Engineer: The target is a bacterial MoaD/ThiS family protein: MLTVRLTPHLKRFFPVPDEVQVDATTLPEMVQRLDDLWPGLGFYVVDERGALRENVAIWVDGTRLLDRSRFGEPVRDGAVVHVMQALSGG

The starting nanobody, numbered sequentially along its chain, is: QVQLQESGGGLVQAGGSLRLSCAASGTIISTNVVGWYRQAPGKERELVAGIFPNGNALYADSVKGRFTISRDNAKNTVYLQMNSLKPEDTAVYYCAVFRRRSGTGYSFNVYWGQGTQVTVSS

This is the structural model for those sequences.
Amino acid sequence: MLTVRLTPHLKRFFPVPDEVQVDATTLPEMVQRLDDLWPGLGFYVVDERGALRENVAIWVDGTRLLDRSRFGEPVRDGAVVHVMQALSGG
Amino acid sequence: QVQLQESGGGLVQAGGSLRLSCAASGTIISTNVVGWYRQAPGKERELVAGIFPNGNALYADSVKGRFTISRDNAKNTVYLQMNSLKPEDTAVYYCAVFRRRSGTGYSFNVYWGQGTQVTVSS
């Protein structure tokens, strides 16, 4: 069970709460659960190849996921995951 | 099997308008994310606009205020209205459907149309 905290920027597109509990053991499973709740949200997080989008940052228990090849690795039960979206000004 | 047919491209003067269509068969567009992408010569294919199942839309910064994505669920068709066209909008435009697969972990198949050429002359 993961605690997922979602950036308010997502509220422009989906009626998401600030925080949600999801039953997942990896970040791709977490994205699947989020997309099940809000269809299309997964597209916001991963690109057309299934890779984490460059403008999306993920933090697991306070540590930013810097190596995007590790996106599919297991995440500990009870982890807190932050999904952030940085938009360019303009 | 999913098939996508783009239409509506062509040659247009700067400041003009075009409306692209993407007719789909083998899938229901209203339950999927549908996107318009474009690829100019020598550049990577880029997302231009997307429409979510809930009807909300997202746009690349370069086209905001000029392009509008929409869909007609009865015709299973997605549109891209392109206004105030600029020479830098010249590209092949592709529609794409992102169809979720069942299973554990997030995954989908991406289906592409063949593309339609848009050429904007100055």

Analyst: Every structure and binding outcome here is computed rather than measured.

Engineer: What do asparagine 56 to alanine and tyrosine 106 to phenylalanine do to the nanobody's binding?

Analyst: Predicted binding becomes stronger, so this mutant becomes the template. In CDR2, Ala56 still rests on target Phe13 but gives up a hydrogen bond to its backbone. In CDR3, Phe106 keeps target Val31, Gln32, Asp35, Gly42 and Val46, while losing contact with Pro28. That partly nonpolar site may prefer a ring without a hydroxyl, but either substitution could be responsible.

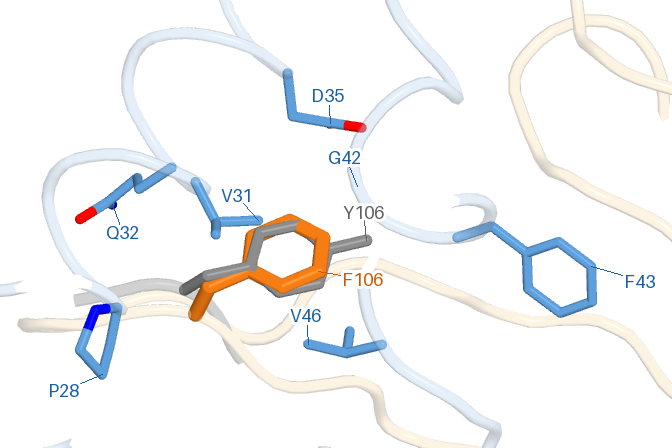
Tyrosine 106 to phenylalanine near target Val31, Gln32 and Val46, with the old side chain gray, the new one orange and target residues blue. Each close-up shows one of several predicted models, with close polar atoms joined by dashes; only those that persist from model to model count as bonds in the text.

Engineer: True or false: with valine 33 to arginine and valine 110 to alanine, it binds less well than the template.

Analyst: True, predicted binding is far weaker, and no reliable complex emerges. In the template, CDR1's Val33 sits against target Gly40 and Phe43, and CDR3's Val110 against target Glu48. A long, charged arginine may not fit the first spot, and alanine offers less surface at the second.

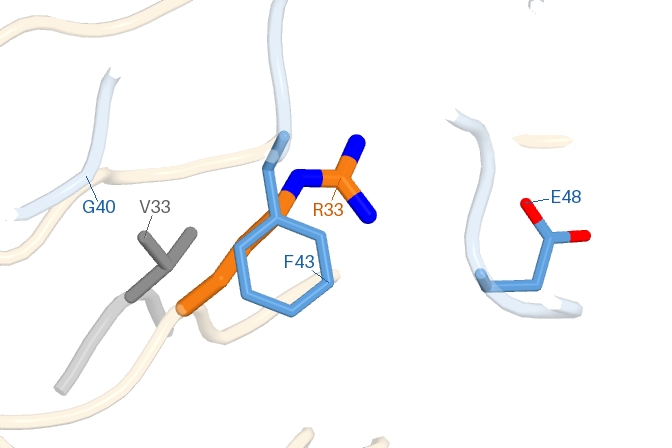
Valine 33 to arginine, with target Gly40, Phe43 and Glu48.

Engineer: Phenylalanine 108 to tyrosine: good idea or bad idea?

Analyst: Neither, really. Predicted binding holds steady, and the template stays. This CDR3 ring still lies against target Phe43 and adds a hydrogen bond to its backbone, with no clear benefit here.

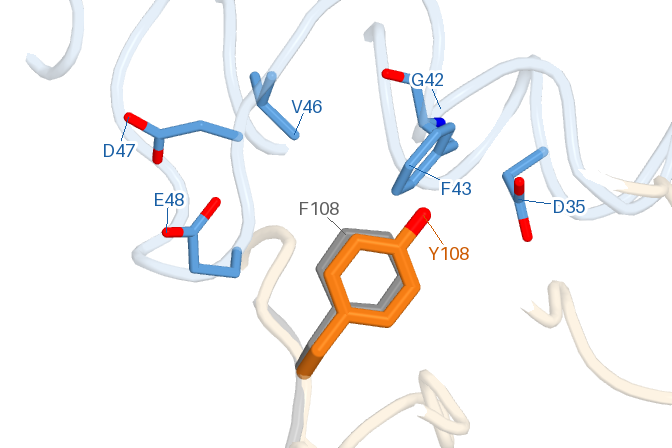
Phenylalanine 108 to tyrosine, with target Phe43, Val46 and Glu48.

Engineer: Would a mutant with phenylalanine 106 to leucine and phenylalanine 108 to leucine bind less well?

Analyst: Yes, far less well in the prediction, which finds no convincing placement. The template's Phe106 covers the target patch around Val31 and Val46, and its Phe108 meets target Phe43. Leucine is also hydrophobic, but probably lacks the breadth to replace both rings.

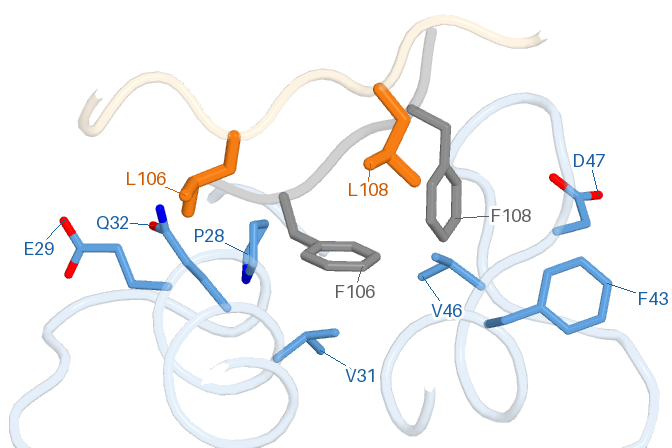
Phenylalanine 106 to leucine and phenylalanine 108 to leucine, laid onto the template's pose near target Val31, Phe43 and Val46.

Engineer: Is it true that leucine 58 to alanine and phenylalanine 106 to tyrosine would leave binding unaffected?

Analyst: No, modelled binding drops sharply. CDR2's Leu58 rests on target Phe13, whereas Ala58 only grazes it and target Tyr44. The binder's Phe52 loses Phe13 too. Tyr106 keeps the same neighbors, so I suspect the uncovered Phe13, though the restored hydroxyl may contribute.

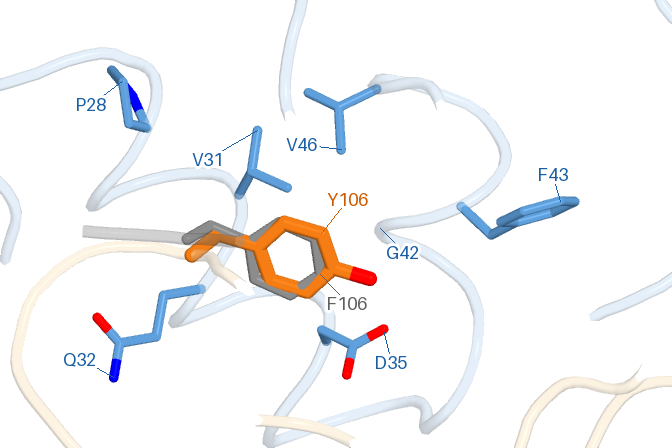
Phenylalanine 106 to tyrosine, with target Val31, Gln32 and Val46.

Engineer: What follows from alanine 57 to glycine and phenylalanine 98 to histidine?

Analyst: Predicted binding strengthens, and this is the new template. CDR2 position 57 hardly reaches target Phe13 either way. In CDR3, the smaller, more polar His98 keeps target Phe43 but leaves Glu48. The binder's Phe106 gains a backbone hydrogen bond with target Pro28 and its Phe108 reaches target Asp47, while its Phe52 loses Phe43. The loops may settle better, but neither substitution can take the credit alone.

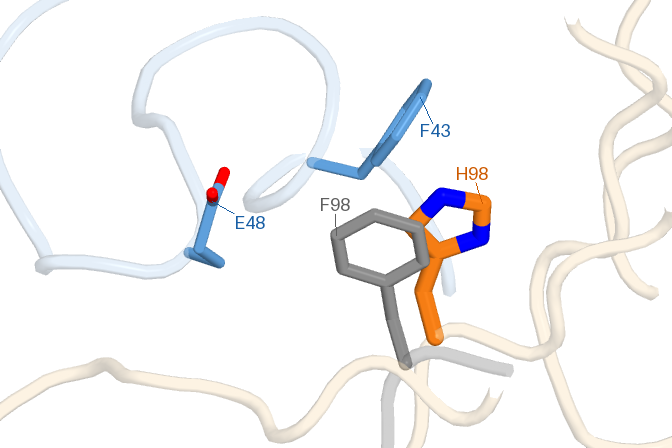
Phenylalanine 98 to histidine, with target Phe43 and Glu48.

Engineer: True or false: valine 33 to phenylalanine weakens binding.

Analyst: True, and the predicted loss is large. The new ring touches target Phe43 but loses Gly40. Glycine lets a partner approach closely, so this spot probably suits compact valine and has little room for a ring or an arginine.

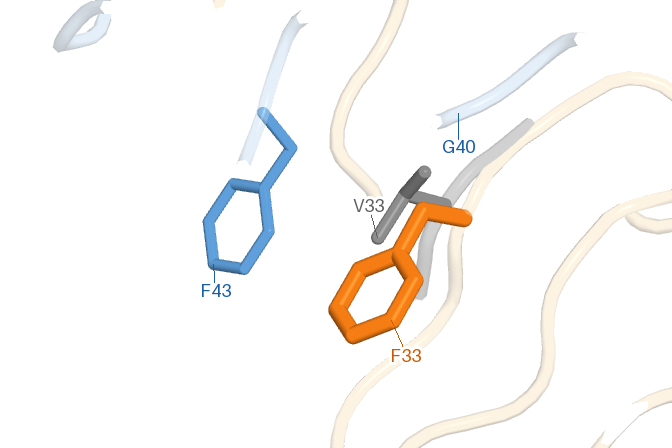
Valine 33 to phenylalanine, with target Gly40 and Phe43.

Engineer: Histidine 98 to tryptophan with phenylalanine 108 to lysine: good idea or bad?

Analyst: Bad idea; predicted binding falls steeply, with no dependable pose. Both template residues contact target Phe43, and the binder's Phe108 also meets target Asp47 and Glu48. Tryptophan may crowd the site, while lysine, despite the nearby acids, removes a flat packing surface.

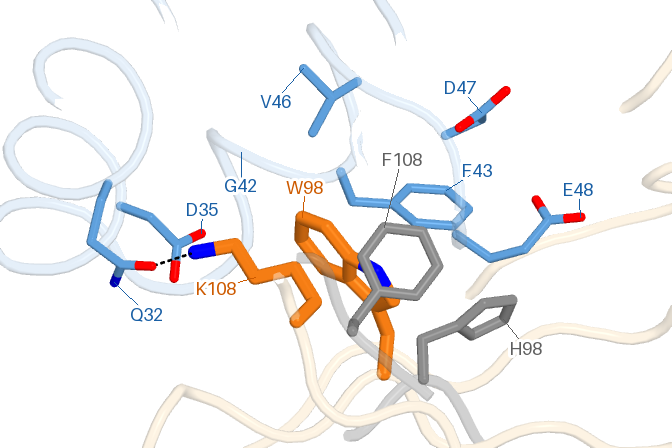
Histidine 98 to tryptophan and phenylalanine 108 to lysine, with target Phe43, Asp47 and Glu48.

Engineer: Would glycine 57 to valine plus valine 110 to lysine bind less well than the template?

Analyst: Yes, it is expected to bind much less well. Yet Lys110 keeps contact with target Glu48 and adds a salt bridge, while Val57, like glycine, only skims target Phe13. The contacts don't explain the loss, though branched valine might strain CDR2.

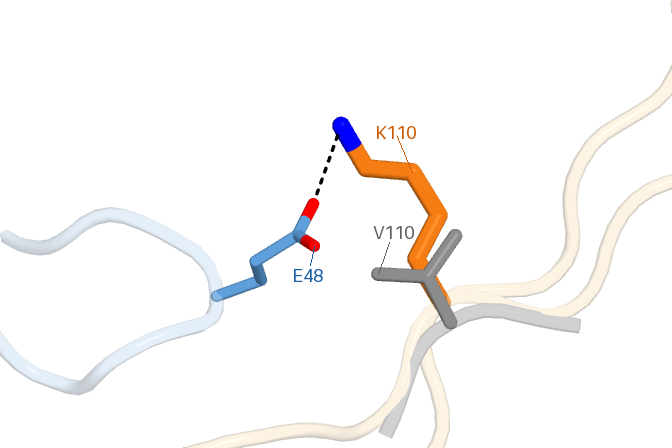
Valine 110 to lysine, with target Glu48.

Engineer: Is binding unaffected by histidine 98 to glutamine and threonine 104 to proline?

Analyst: No, predicted binding drops. Gln98 still meets target Phe43, and Pro104 stays at the fringe of target Gln32. However, the backbone hydrogen bond between binder Phe106 and target Pro28 disappears. Proline may constrain CDR3, or glutamine may pack less well than a ring.

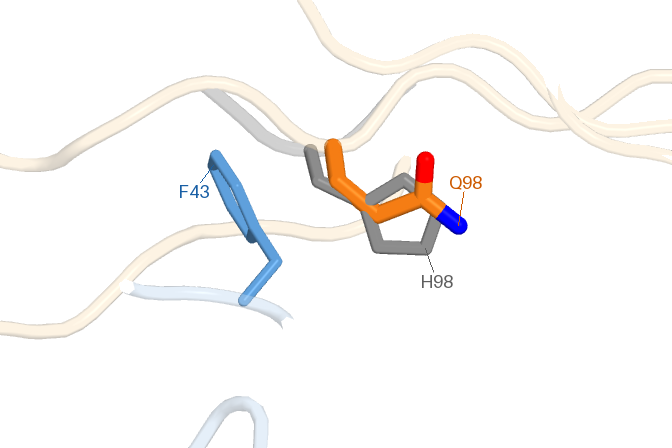
Histidine 98 to glutamine, with target Phe43.

Engineer: What consequence do valine 33 to tyrosine and phenylalanine 106 to arginine have?

Analyst: Predicted binding becomes far weaker, and no trustworthy arrangement appears. Tyrosine brings bulk beside target Gly40, where phenylalanine already fares poorly. Arginine puts a charge where the binder's ring covered target Val31 and Val46. Either could be enough.

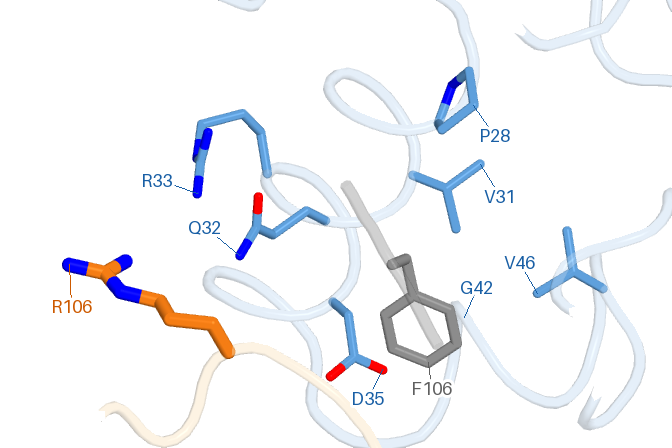
Phenylalanine 106 to arginine, laid onto the template's pose near target Val31, Asp35 and Val46.

Engineer: True or false: phenylalanine 106 to leucine with valine 110 to tyrosine binds less well.

Analyst: True, by a wide predicted margin. Leu106 leaves the ring's site and touches target Pro28, Gly50 and Phe71 instead. Tyr110 keeps target Glu48 and adds Phe43. In CDR2, Phe52 loses target Gly40 and Pro53 loses target Pro39. The new contacts apparently don't repay those losses.

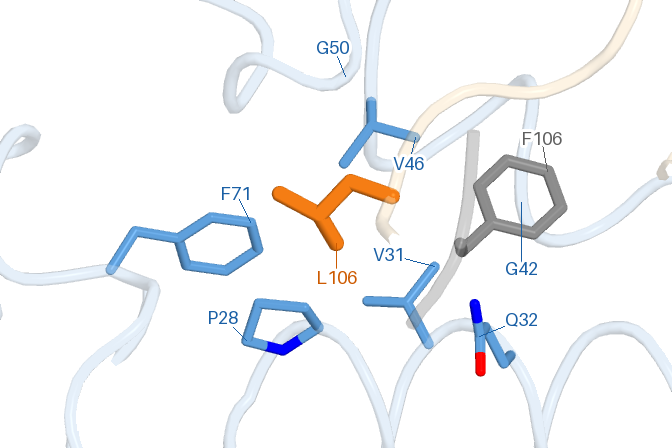
Phenylalanine 106 to leucine, with target Pro28, Val31, Gly50 and Phe71.

Engineer: Is arginine 100 to tryptophan with phenylalanine 106 to asparagine a good idea?

Analyst: A bad one; computed binding drops heavily. CDR3's Arg100 forms salt bridges with target Asp35 and Asp36, which tryptophan cannot. Trp100 instead takes over much of the old ring's site, at target Val31, Gln32, Asp35 and Val46, while small, polar Asn106 merely brushes target Glu29 and Gln32. The binder shifts, suggesting that a ring supplied from elsewhere cannot replace the original pair.

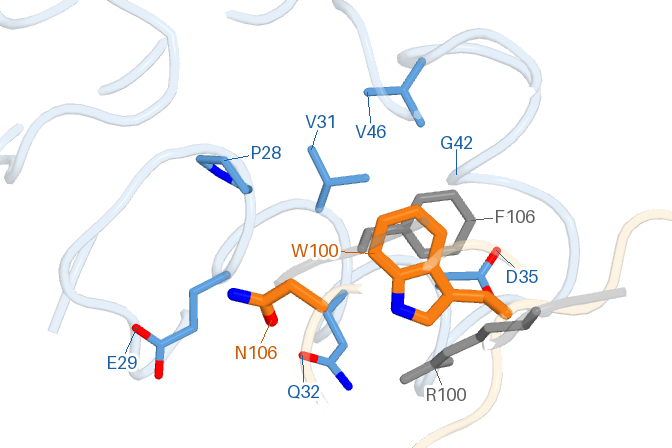
Phenylalanine 106 to asparagine and arginine 100 to tryptophan, with target Val31, Gln32, Asp35 and Val46.

Engineer: Would the glycine 103 to arginine mutant bind less well?

Analyst: No, about as well in the prediction, so the template stays. This CDR3 position hydrogen-bonds to target Gln32 through its backbone, which arginine can do too. The side chain seems to matter little.

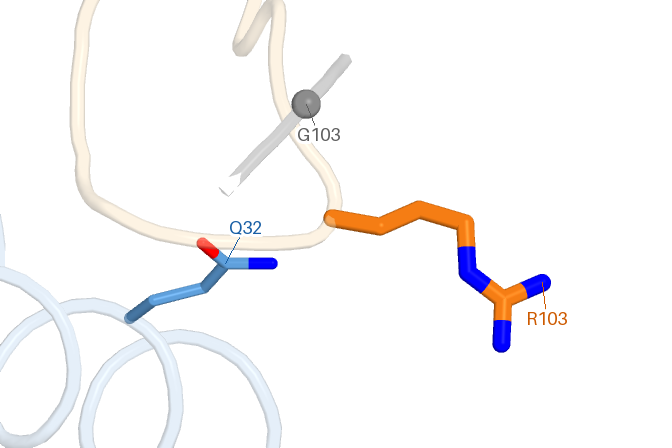
Glycine 103 to arginine, with target Gln32.

Engineer: Would glycine 57 to serine and phenylalanine 106 to glutamine leave binding unaffected?

Analyst: No, predicted binding plunges, and the binder's placement becomes uncertain. Position 57 had little direct contact to lose, so the likelier cause is polar, flexible glutamine replacing the ring against target Val31 and Val46.

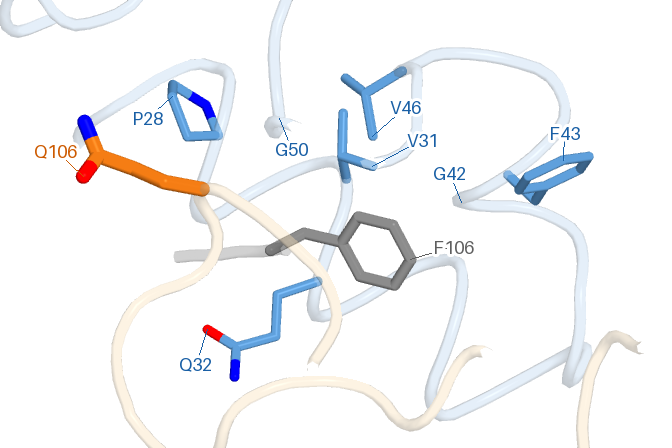
Phenylalanine 106 to glutamine, with target Val31, Gln32 and Val46.

Engineer: What does leucine 58 to valine do?

Analyst: Predicted binding becomes weaker. Val58 still touches target Phe13, but it is shorter and probably covers that ring less fully. That fits the earlier loss in the mutant carrying Ala58.

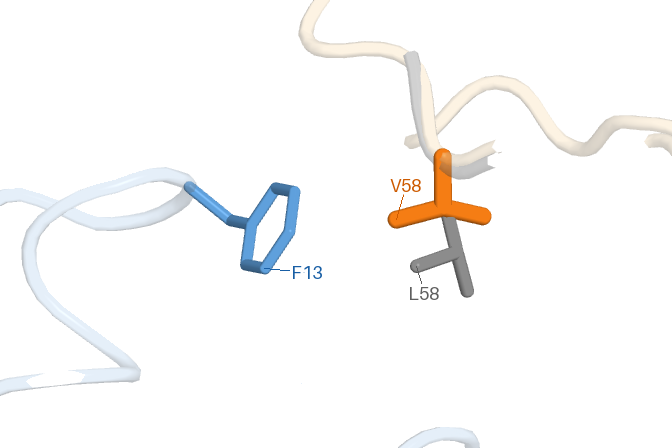
Leucine 58 to valine, with target Phe13.

Engineer: True or false: proline 53 to leucine with phenylalanine 108 to leucine weakens binding.

Analyst: False; it is predicted to bind about as well, and the template is unchanged. Leu53 keeps target Pro39. Leu108 loses target Asp47 and Glu48 and scarcely reaches Phe43, but the binder's Phe52 gains target Phe43 and Tyr44, and its framework Tyr37 gains Glu48, perhaps compensating. This hints that position 106 was the bigger problem in the double leucine mutant.

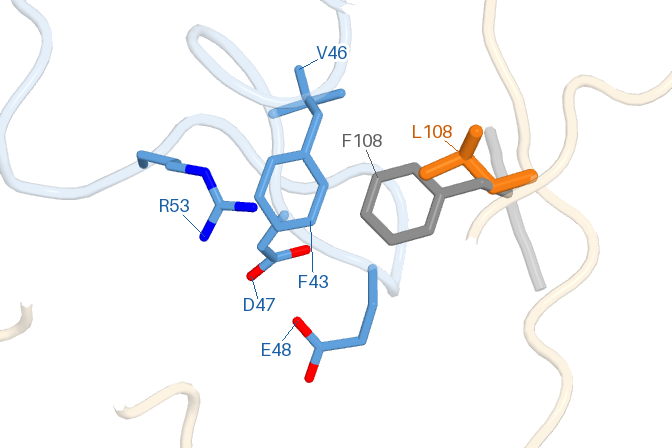
Phenylalanine 108 to leucine, with target Phe43, Asp47 and Glu48.

Engineer: Phenylalanine 108 to tyrosine, on the current template: good idea or bad?

Analyst: Good idea; predicted affinity rises, making this the template. Tyr108 hydrogen-bonds to the backbone of target Phe43 and packs against Phe43 and Glu48. The binder's Tyr37 and His98 gain Glu48 and its Phe52 regains Phe43, though its Phe106 loses the backbone bond to target Pro28. The same substitution was neutral before Gly57 and His98 arrived, so its value appears to depend on its surroundings.

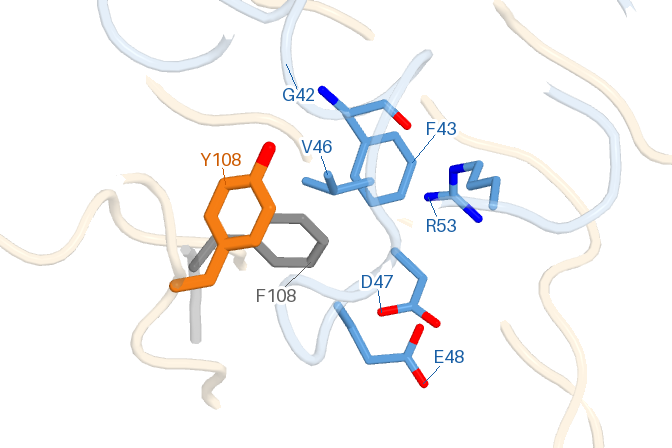
Phenylalanine 108 to tyrosine, with target Gly42, Phe43 and Glu48.

Engineer: Would leucine 58 to aspartate with histidine 98 to leucine bind less well?

Analyst: Yes, less well by prediction. Asp58 still touches target Phe13, but a carboxylate is a poor partner for an aromatic face. Leu98 keeps target Phe43 and Glu48. The binder's Tyr37 gains a hydrogen bond to Glu48, while its Val33 loses target Gly40. The two substitutions' effects can't be separated.

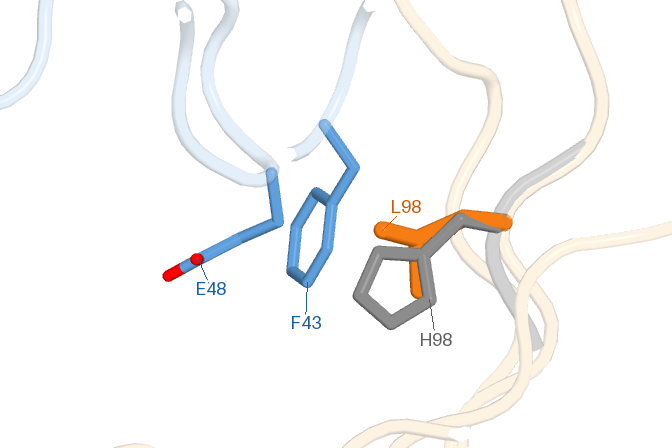
Histidine 98 to leucine, with target Phe43 and Glu48.

Engineer: Which design is best overall?

Analyst: The template carrying Ala56, Gly57, His98, Phe106 and Tyr108. It has a confidently modelled interface and is predicted to bind far better than the start: QVQLQESGGGLVQAGGSLRLSCAASGTIISTNVVGWYRQAPGKERELVAGIFPNGAGLYADSVKGRFTISRDNAKNTVYLQMNSLKPEDTAVYYCAVHRRRSGTGFSYNVYWGQGTQVTVSS

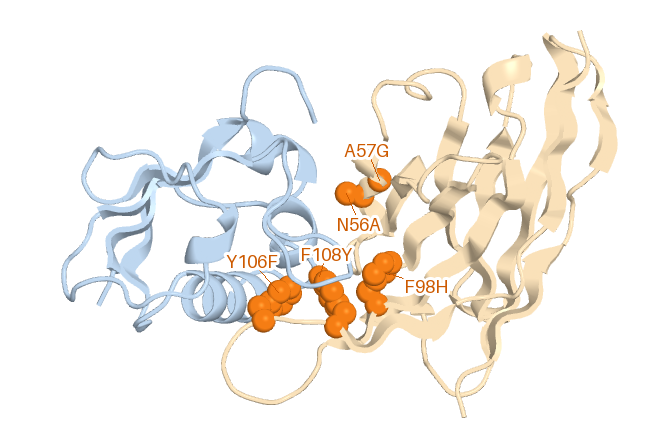
The final complex, with the target pale blue, the binder pale orange and side chains that differ from the start as orange spheres.

Engineer: What does this target want from a binder?

Analyst: The predictions favor covering three patches. Target Phe13 takes the binder's Phe52, Ala56 and a full-length leucine at 58. Target Gly40 and Phe43 take a compact valine at binder position 33, with His98 and Tyr108 against Phe43 and Glu48. The target patch around Val31 and Val46 takes an aromatic ring at binder position 106, best supported as phenylalanine. Beside it, the binder's Arg100 pairs with target Asp35 and Asp36, and its backbone at 103 and 105 bonds to target Gln32.

On the binder, the predictions argue against bulk at 33, shorter or charged residues at 58, and nonaromatic residues at 106, although much of that evidence comes from paired substitutions. Position 103 tolerates arginine. An added salt bridge or hydrogen bond doesn't guarantee a predicted gain, and a neutral substitution can be worth retrying once its neighbors change.